Q: The target is the transcriptional coactivator p15 (PC4) C-terminal domain-containing protein from Eubacteriales.

Target sequence: MADIKFLITQELGVLGEGSKGWQKEINLISWNDRKAKLDIRDWGPEHERMGKGVTLSKAEAKELKHLLQDLDLDAMDIG

Starting nanobody, numbered sequentially along the chain: QVQLQESGGGLVQAGGSLRVSCAASGRTDDTAIYAWFRQAPGKEREFLAAMIFDEFTNYGDSVRGRFTISRDYAKNSVDLQLDGLRPEDTAVYYCAADPYVPTSGVSDDFAYWGQGTQVTVSS

Predicted structure:
């Protein structure tokens, strides 16, 4: 049986906490021994389980940073 | 809540092929893993294949190279193509799904299960 191989190469931060010890995290993750990418997803306690998330290339992460820097989140109608 | 319904089982001769399908309905947008298992009478449930994040595929050793898992977005189904069938592949084939994936190994601790579809391979 072939398993997904992942390695959190750098823990970058916690974006939010959920219930039962789950957290939404941003990390650098290497999938299947490939170069690490920025990754945002929910993680269970001790990283024993993970939810569906998004993975960003370096180029995508740079564009996201640029777009977010132009937002006034406090003025926006978001929850 | 996710509902899973398997279809496509039946009787096939050894060496033949069959395609089983797992139709998913309900809140499927956050499902992280779909998996296929089988269970023959008197045996433990056996892992066959998984599709994780609609992208990564894993296979059990006994079926690697013979079975292929795929995603059909139009039908919202996860299919398992069974090739080179042998009498020992005779079993009830089950689909399972979970919003979360264990980070080590494969577990049969899934949140949602289908009712199963019978595959019978005659010699």

A: All structures and binding outcomes here are computational estimates, and none has been measured.

Q: What happens in the first round, with F53W and Y59H?

A: Predicted affinity decreases sharply. The binder's Phe53, in CDR2, rests against target Trp31, Arg41, Met50, Gly51 and Lys52, while its Tyr59 has no steady contact. The variant has no reliable pose. Tryptophan may be too large for that site, but the substitutions are not separated. The starting design remains the reference.

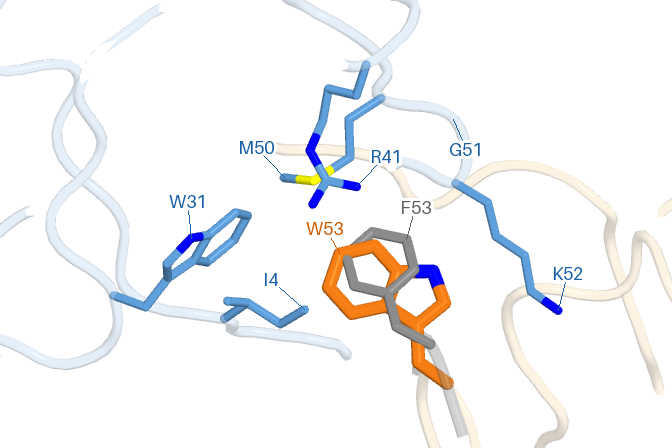
F53W near target Trp31, Arg41, Met50 and Lys52, with the old side chain gray, the new one orange and target residues blue. Only one of the repeated predictions is pictured each time, with dashes for its possible hydrogen bonds; some don't hold up in repeat predictions, and the text doesn't count them.

Q: What about F53E, G105R and D109Y?

A: This is a far poorer predicted binder, with no dependable placement. In CDR3, Gly105 only grazes target Met1 and Asp3, and Asp109 grazes target Arg49. Swapping the Phe53 ring for a charge beside target Trp31 and Met50 could be costly, though any of the three may contribute.

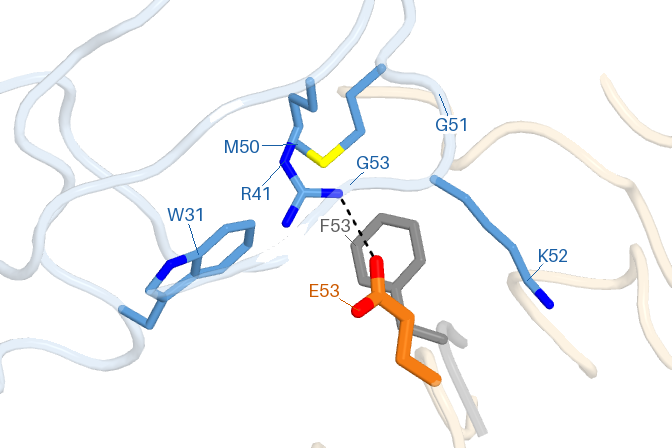
F53E beside target Trp31, Arg41, Met50 and Lys52.

Q: And A32H alone?

A: Predicted affinity decreases greatly. The binder's Ala32, in CDR1, sits against target Lys52. With histidine the pose becomes uncertain, perhaps because the ring needs more room than a methyl group.

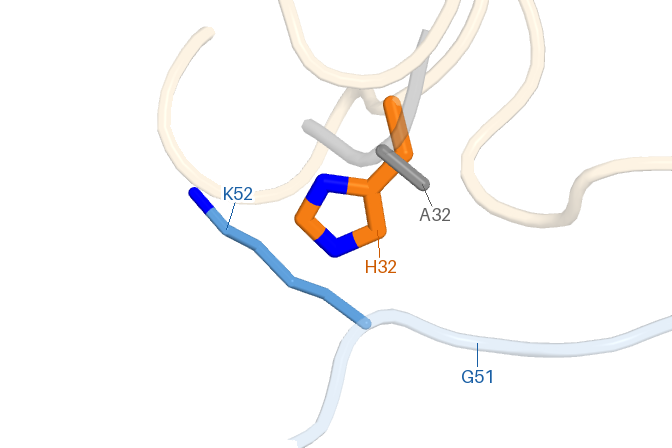
A32H next to target Gly51 and Lys52.

Q: How does V106S fare?

A: It is a much poorer predicted binder. Val106, in CDR3, lies against target Met1. Smaller, polar serine presumably gives up that hydrophobic contact, although no trustworthy pose emerges to confirm it.

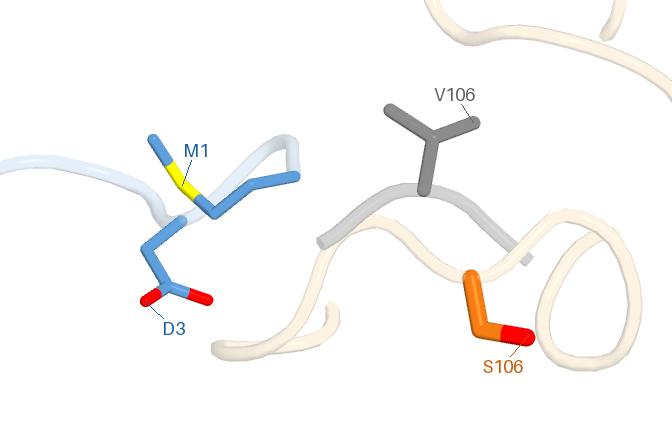
V106S near target Met1 and Asp3.

Q: What do D30K, T103Y and G105Y do together?

A: Predicted affinity decreases steeply, and the binding mode is unresolved. The binder's Asp30 and Gly105 only skim the target, but its Thr103, in CDR3, nestles against target Phe6, Glu48, Arg49 and Met50 and hydrogen bonds to the backbone of His47 and Glu48. Tyrosine there may disrupt a close fit, though its effect is not isolated.

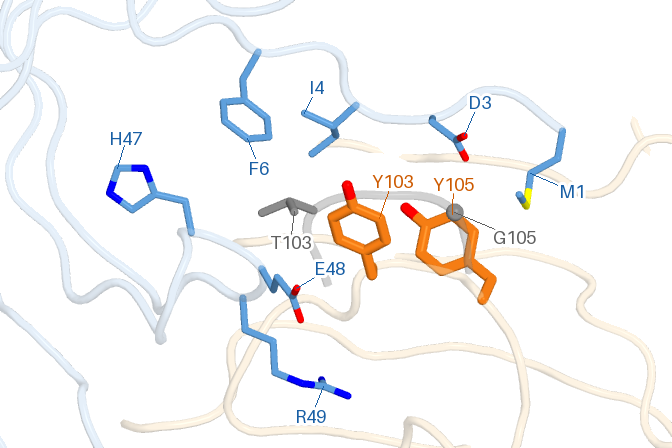
T103Y and G105Y laid onto the earlier design's pose, near target Met1, Asp3, Phe6, His47, Glu48 and Arg49.

Q: What about G105I?

A: It is a poorer predicted binder, without a reliable pose. Gly105's faint contact with target Met1 and Asp3 explains little. The binder's loop may need glycine's flexibility or small size.

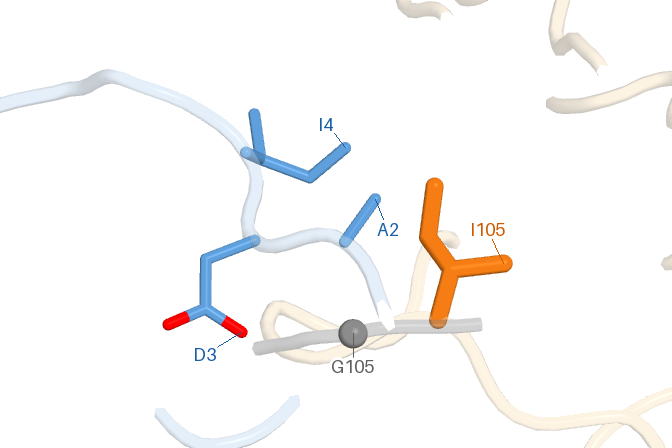
G105I near target Ala2, Asp3 and Ile4.

Q: And T31I?

A: Predicted affinity is essentially unchanged. Threonine and isoleucine at this CDR1 position both just brush target Lys52, so polarity seems to matter little. The substitution is not kept.

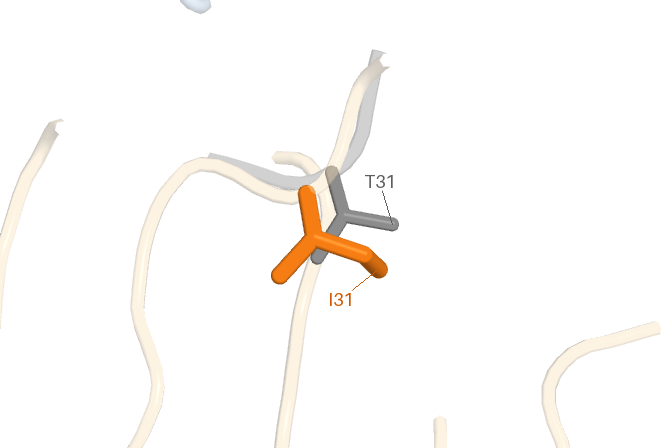
T31I, with no target residue close enough to draw.

Q: What does Y59L do?

A: Predicted affinity stays about level. Neither side chain at this CDR2 position steadily touches the target, and the reference keeps Tyr59.

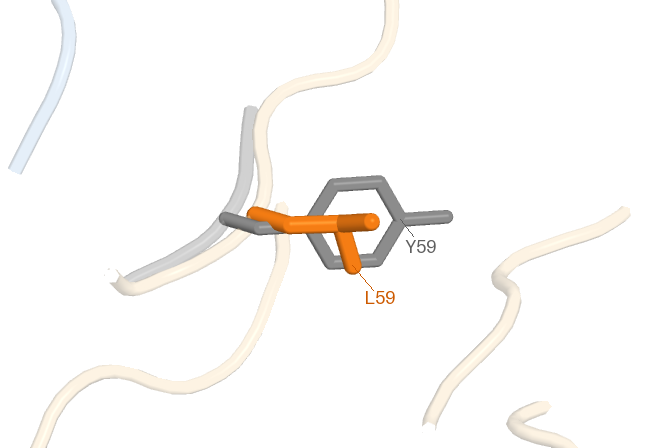
Y59L, with no target residue within drawing distance.

Q: How about F53M with F56L?

A: The pair makes a far poorer predicted binder, with no credible placement. Both CDR2 phenylalanines lean on target Trp31. Methionine and leucine remain hydrophobic but lack flat rings, suggesting that shape matters at one or both positions.

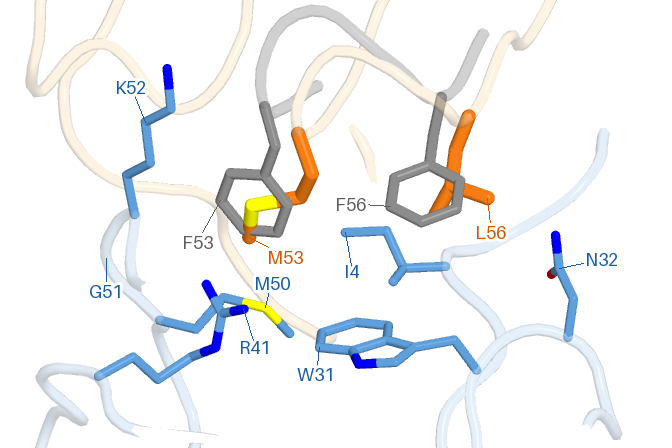
F53M and F56L near target Ile4, Trp31, Arg41, Met50 and Lys52.

Q: What happens with A32S?

A: Predicted affinity decreases, and the pose is uncertain. Serine adds only a hydroxyl where the binder's Ala32 meets target Lys52. Taken with histidine, this suggests the spot prefers something both small and nonpolar.

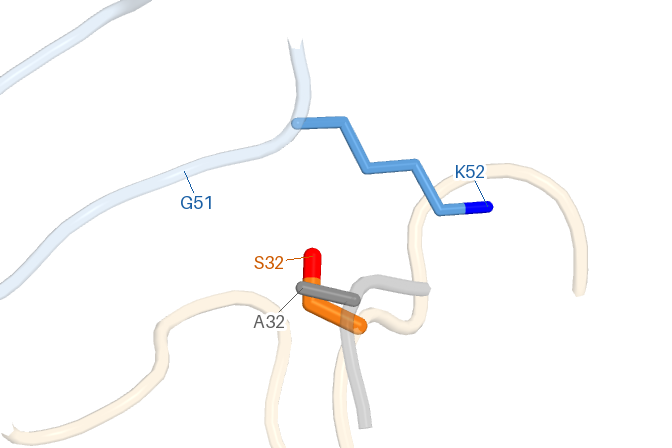
A32S beside target Gly51 and Lys52.

Q: And V101Y?

A: It is a better predicted binder. Val101, in CDR3, makes a backbone-to-backbone hydrogen bond with target Met50. Tyrosine keeps it, lays its ring against target Ile4 and Met50, and hydrogen bonds to the Ile4 backbone. A ring with a polar tip plausibly suits these hydrophobic side chains and their accessible backbone. The binder's Phe53 trades target Arg41 for Ile4, and its Thr103 loses target Arg49. This variant becomes the reference.

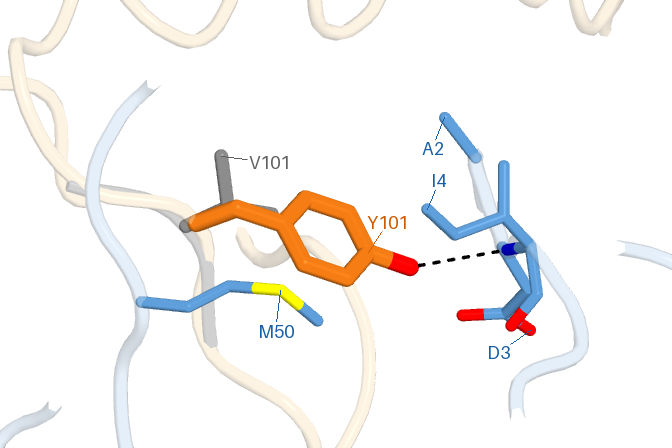
V101Y among target Ala2, Asp3, Ile4 and Met50.

Q: What do I52L and N58H do to that reference?

A: Predicted affinity decreases. In CDR2, leucine touches target Ile4 just as Ile52 does. Asn58 contacts target Ala2 and hydrogen bonds to the Asp3 backbone, whereas histidine touches and bonds to Asp3 itself. The binder's Tyr100 also loses target Arg49. These shifts do not clearly explain the decline.

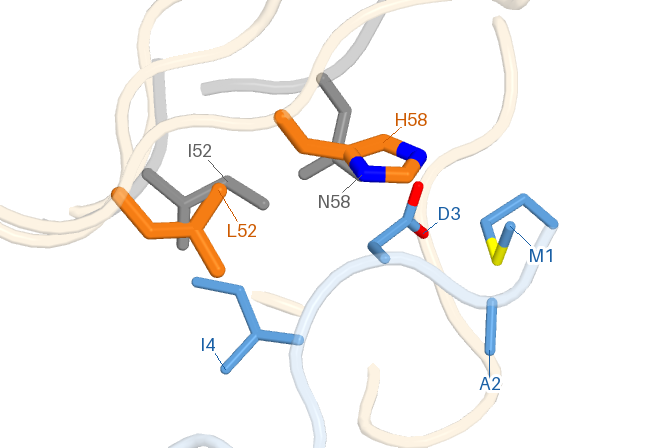
N58H and I52L near target Met1, Ala2, Asp3 and Ile4.

Q: What about D30A and I52Q?

A: This is a much poorer predicted binder, lacking a dependable pose. The binder's Asp30 hardly reaches target Lys52, so the likelier cause is polar glutamine replacing the hydrophobic contact between its Ile52 and target Ile4.

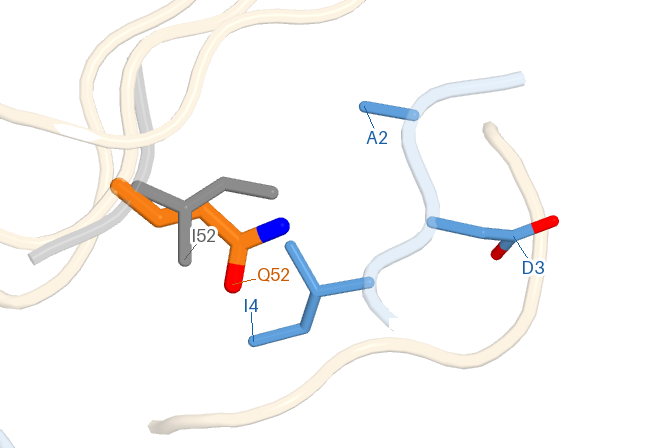
I52Q laid onto the earlier design's pose, near target Ala2, Asp3 and Ile4.

Q: How do D54N, Y100F and D108F fare?

A: Predicted affinity decreases sharply, and the placement is unclear. Asparagine removes the charge with which Asp54, in CDR2, forms a salt bridge to target Lys52. In CDR3, Tyr100 rests on target Trp22 and Arg49 and loses its hydroxyl, while Asp108 has no steady contact. The salt bridge is one plausible cause among several.

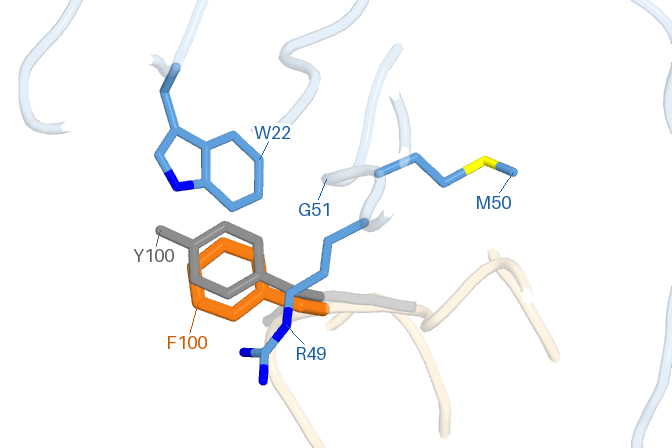
Y100F near target Trp22, Arg49, Met50 and Gly51.

Q: And T31I with I52N?

A: Together they give a far poorer predicted binder with no reliable pose. T31I alone is neutral in the starting design, which points to I52N. As with glutamine, an amide probably makes a poor partner for target Ile4.

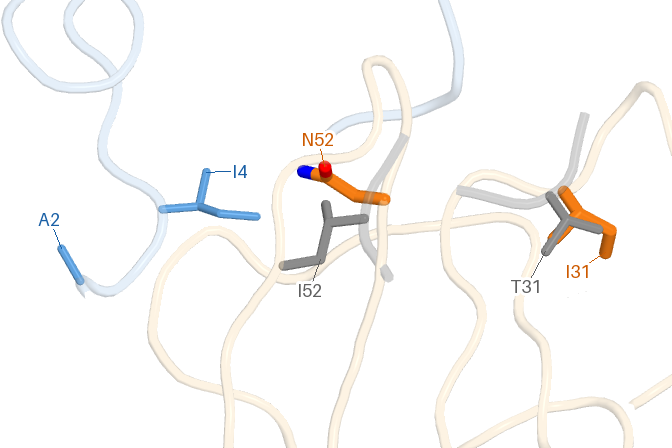
I52N and T31I, with target Ala2 and Ile4.

Q: What does F56L do by itself?

A: Predicted affinity decreases. The reference's Phe56 touches target Ile4 and Trp31, but leucine holds only Ile4. The binder's Val106 also shifts a backbone hydrogen bond from target Ala2 to Asp3. The aromatic contact with Trp31 appears to be worth keeping.

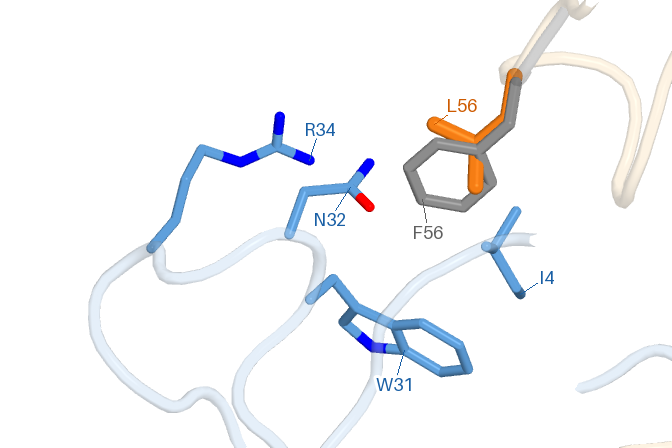
F56L near target Ile4, Trp31, Asn32 and Arg34.

Q: What about D29L, E55R and P102S?

A: Predicted affinity increases. In CDR1, Asp29 only grazes target Lys52, whereas Leu29 hydrogen bonds to it through its own backbone. In CDR2, Glu55 has no steady contact, and Arg55 brushes target Trp31 and Thr55. In CDR3, Ser102 skims target Glu48 and Arg49, as proline does. The binder's Phe53 also regains target Arg41. The new hydrogen bond may help, but no substitution can be credited alone. All three enter the reference.

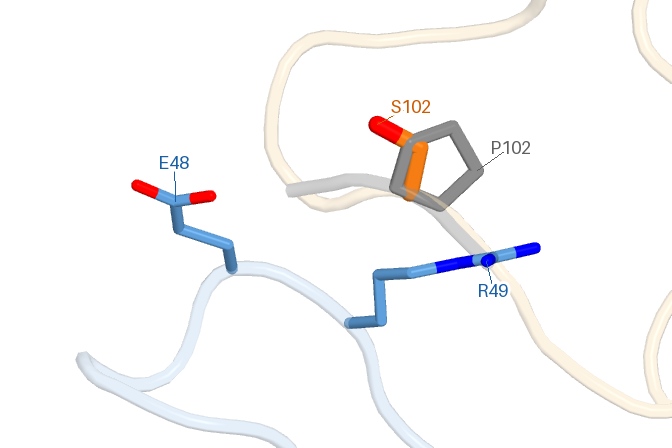
P102S near target Glu48 and Arg49.

Q: And N58S with F110A?

A: The result is a better predicted binder. The binder's Ser58 keeps asparagine's contact and hydrogen bond with target Asp3, but drops the bonds to the Ala2 and Asp3 backbone. CDR3 position 110 has no steady contact either way. The binder's Tyr101 gains a hydrogen bond to Asp3, perhaps because serine leaves more room. Against that, its Arg55 nears the like-charged target Arg41, its Phe53 loses target Ile4, and its Thr103 loses the bond to target His47. Credit cannot be divided, and both substitutions join the reference.

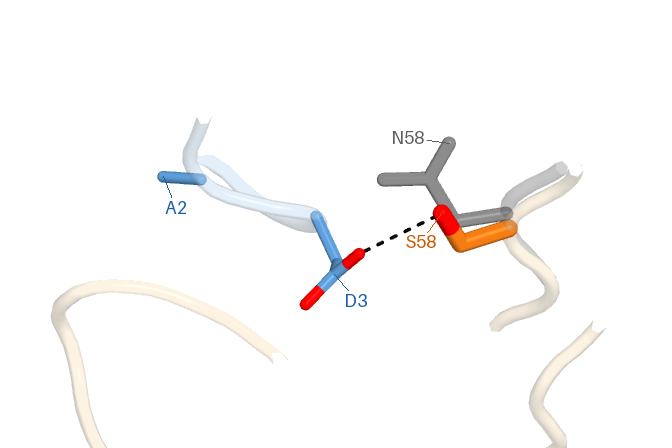
N58S beside target Ala2 and Asp3.

Q: What happens with T31E, D54G and F56W?

A: Predicted affinity decreases greatly. The binder's Glu31 still only grazes target Lys52, and its Trp56 keeps target Ile4 and Trp31. Gly54, however, forfeits the salt bridge to Lys52, and Leu29 loses its hydrogen bond there too. The binder's Phe53 slips off Trp31. New contacts from Phe53 and Tyr100 to target Gly51, and Thr103's restored bond to target His47, apparently do not compensate. The weakened hold on Lys52 is a likely cause, though not an isolated one.

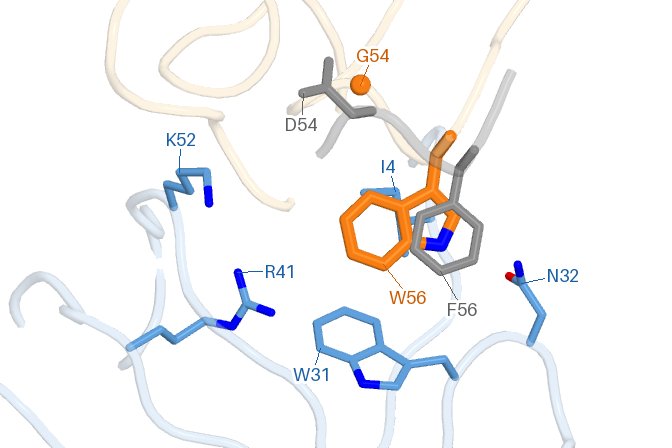
F56W and D54G near target Ile4, Trp31, Arg41 and Lys52.

Q: Which design is best overall?

A: The reference carrying D29L, E55R, N58S, V101Y, P102S and F110A. It is a far better predicted binder than the start, with a confidently modelled interface.

Final sequence: QVQLQESGGGLVQAGGSLRVSCAASGRTLDTAIYAWFRQAPGKEREFLAAMIFDRFTSYGDSVRGRFTISRDYAKNSVDLQLDGLRPEDTAVYYCAADPYYSTSGVSDDAAYWGQGTQVTVSS

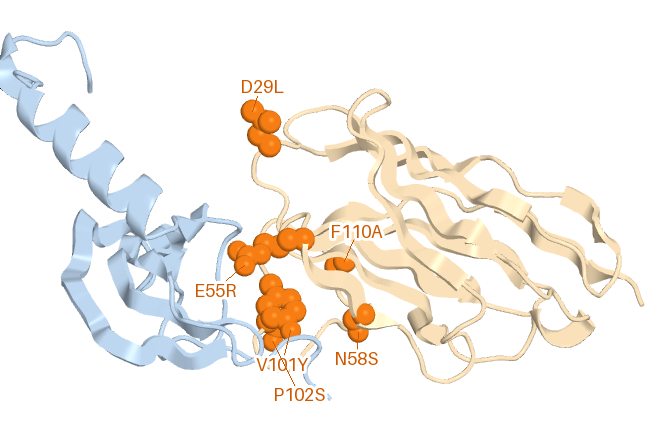
The whole final complex, with the target pale blue, the binder pale orange and side chains differing from the start as orange spheres.

Q: What does this target want from a binder?

A: The predictions favor aromatic rings over its hydrophobic patch: binder Phe53 on target Trp31 and Met50, Phe56 on Ile4 and Trp31, and Tyr101 on Ile4 and Met50, with Ile52 also against Ile4. In CDR3, Tyr100 covers target Trp22 and Arg49, and compact Thr103 meets target Phe6 and the Glu48 backbone.

They also favor polar partners for two charged target residues. Lys52 takes a salt bridge from binder Asp54 and a backbone hydrogen bond from Leu29, with small Ala32 alongside. Asp3 takes hydrogen bonds from the binder's Ser58, Tyr101 and Val106 backbone.

Single substitutions argue against histidine or serine at binder position 32, leucine at 56, isoleucine at 105 and serine at 106. Combined ones suggest, less firmly, avoiding polar residues at 52, replacement of Phe53, loss of the charge at 54 and bulk at 103.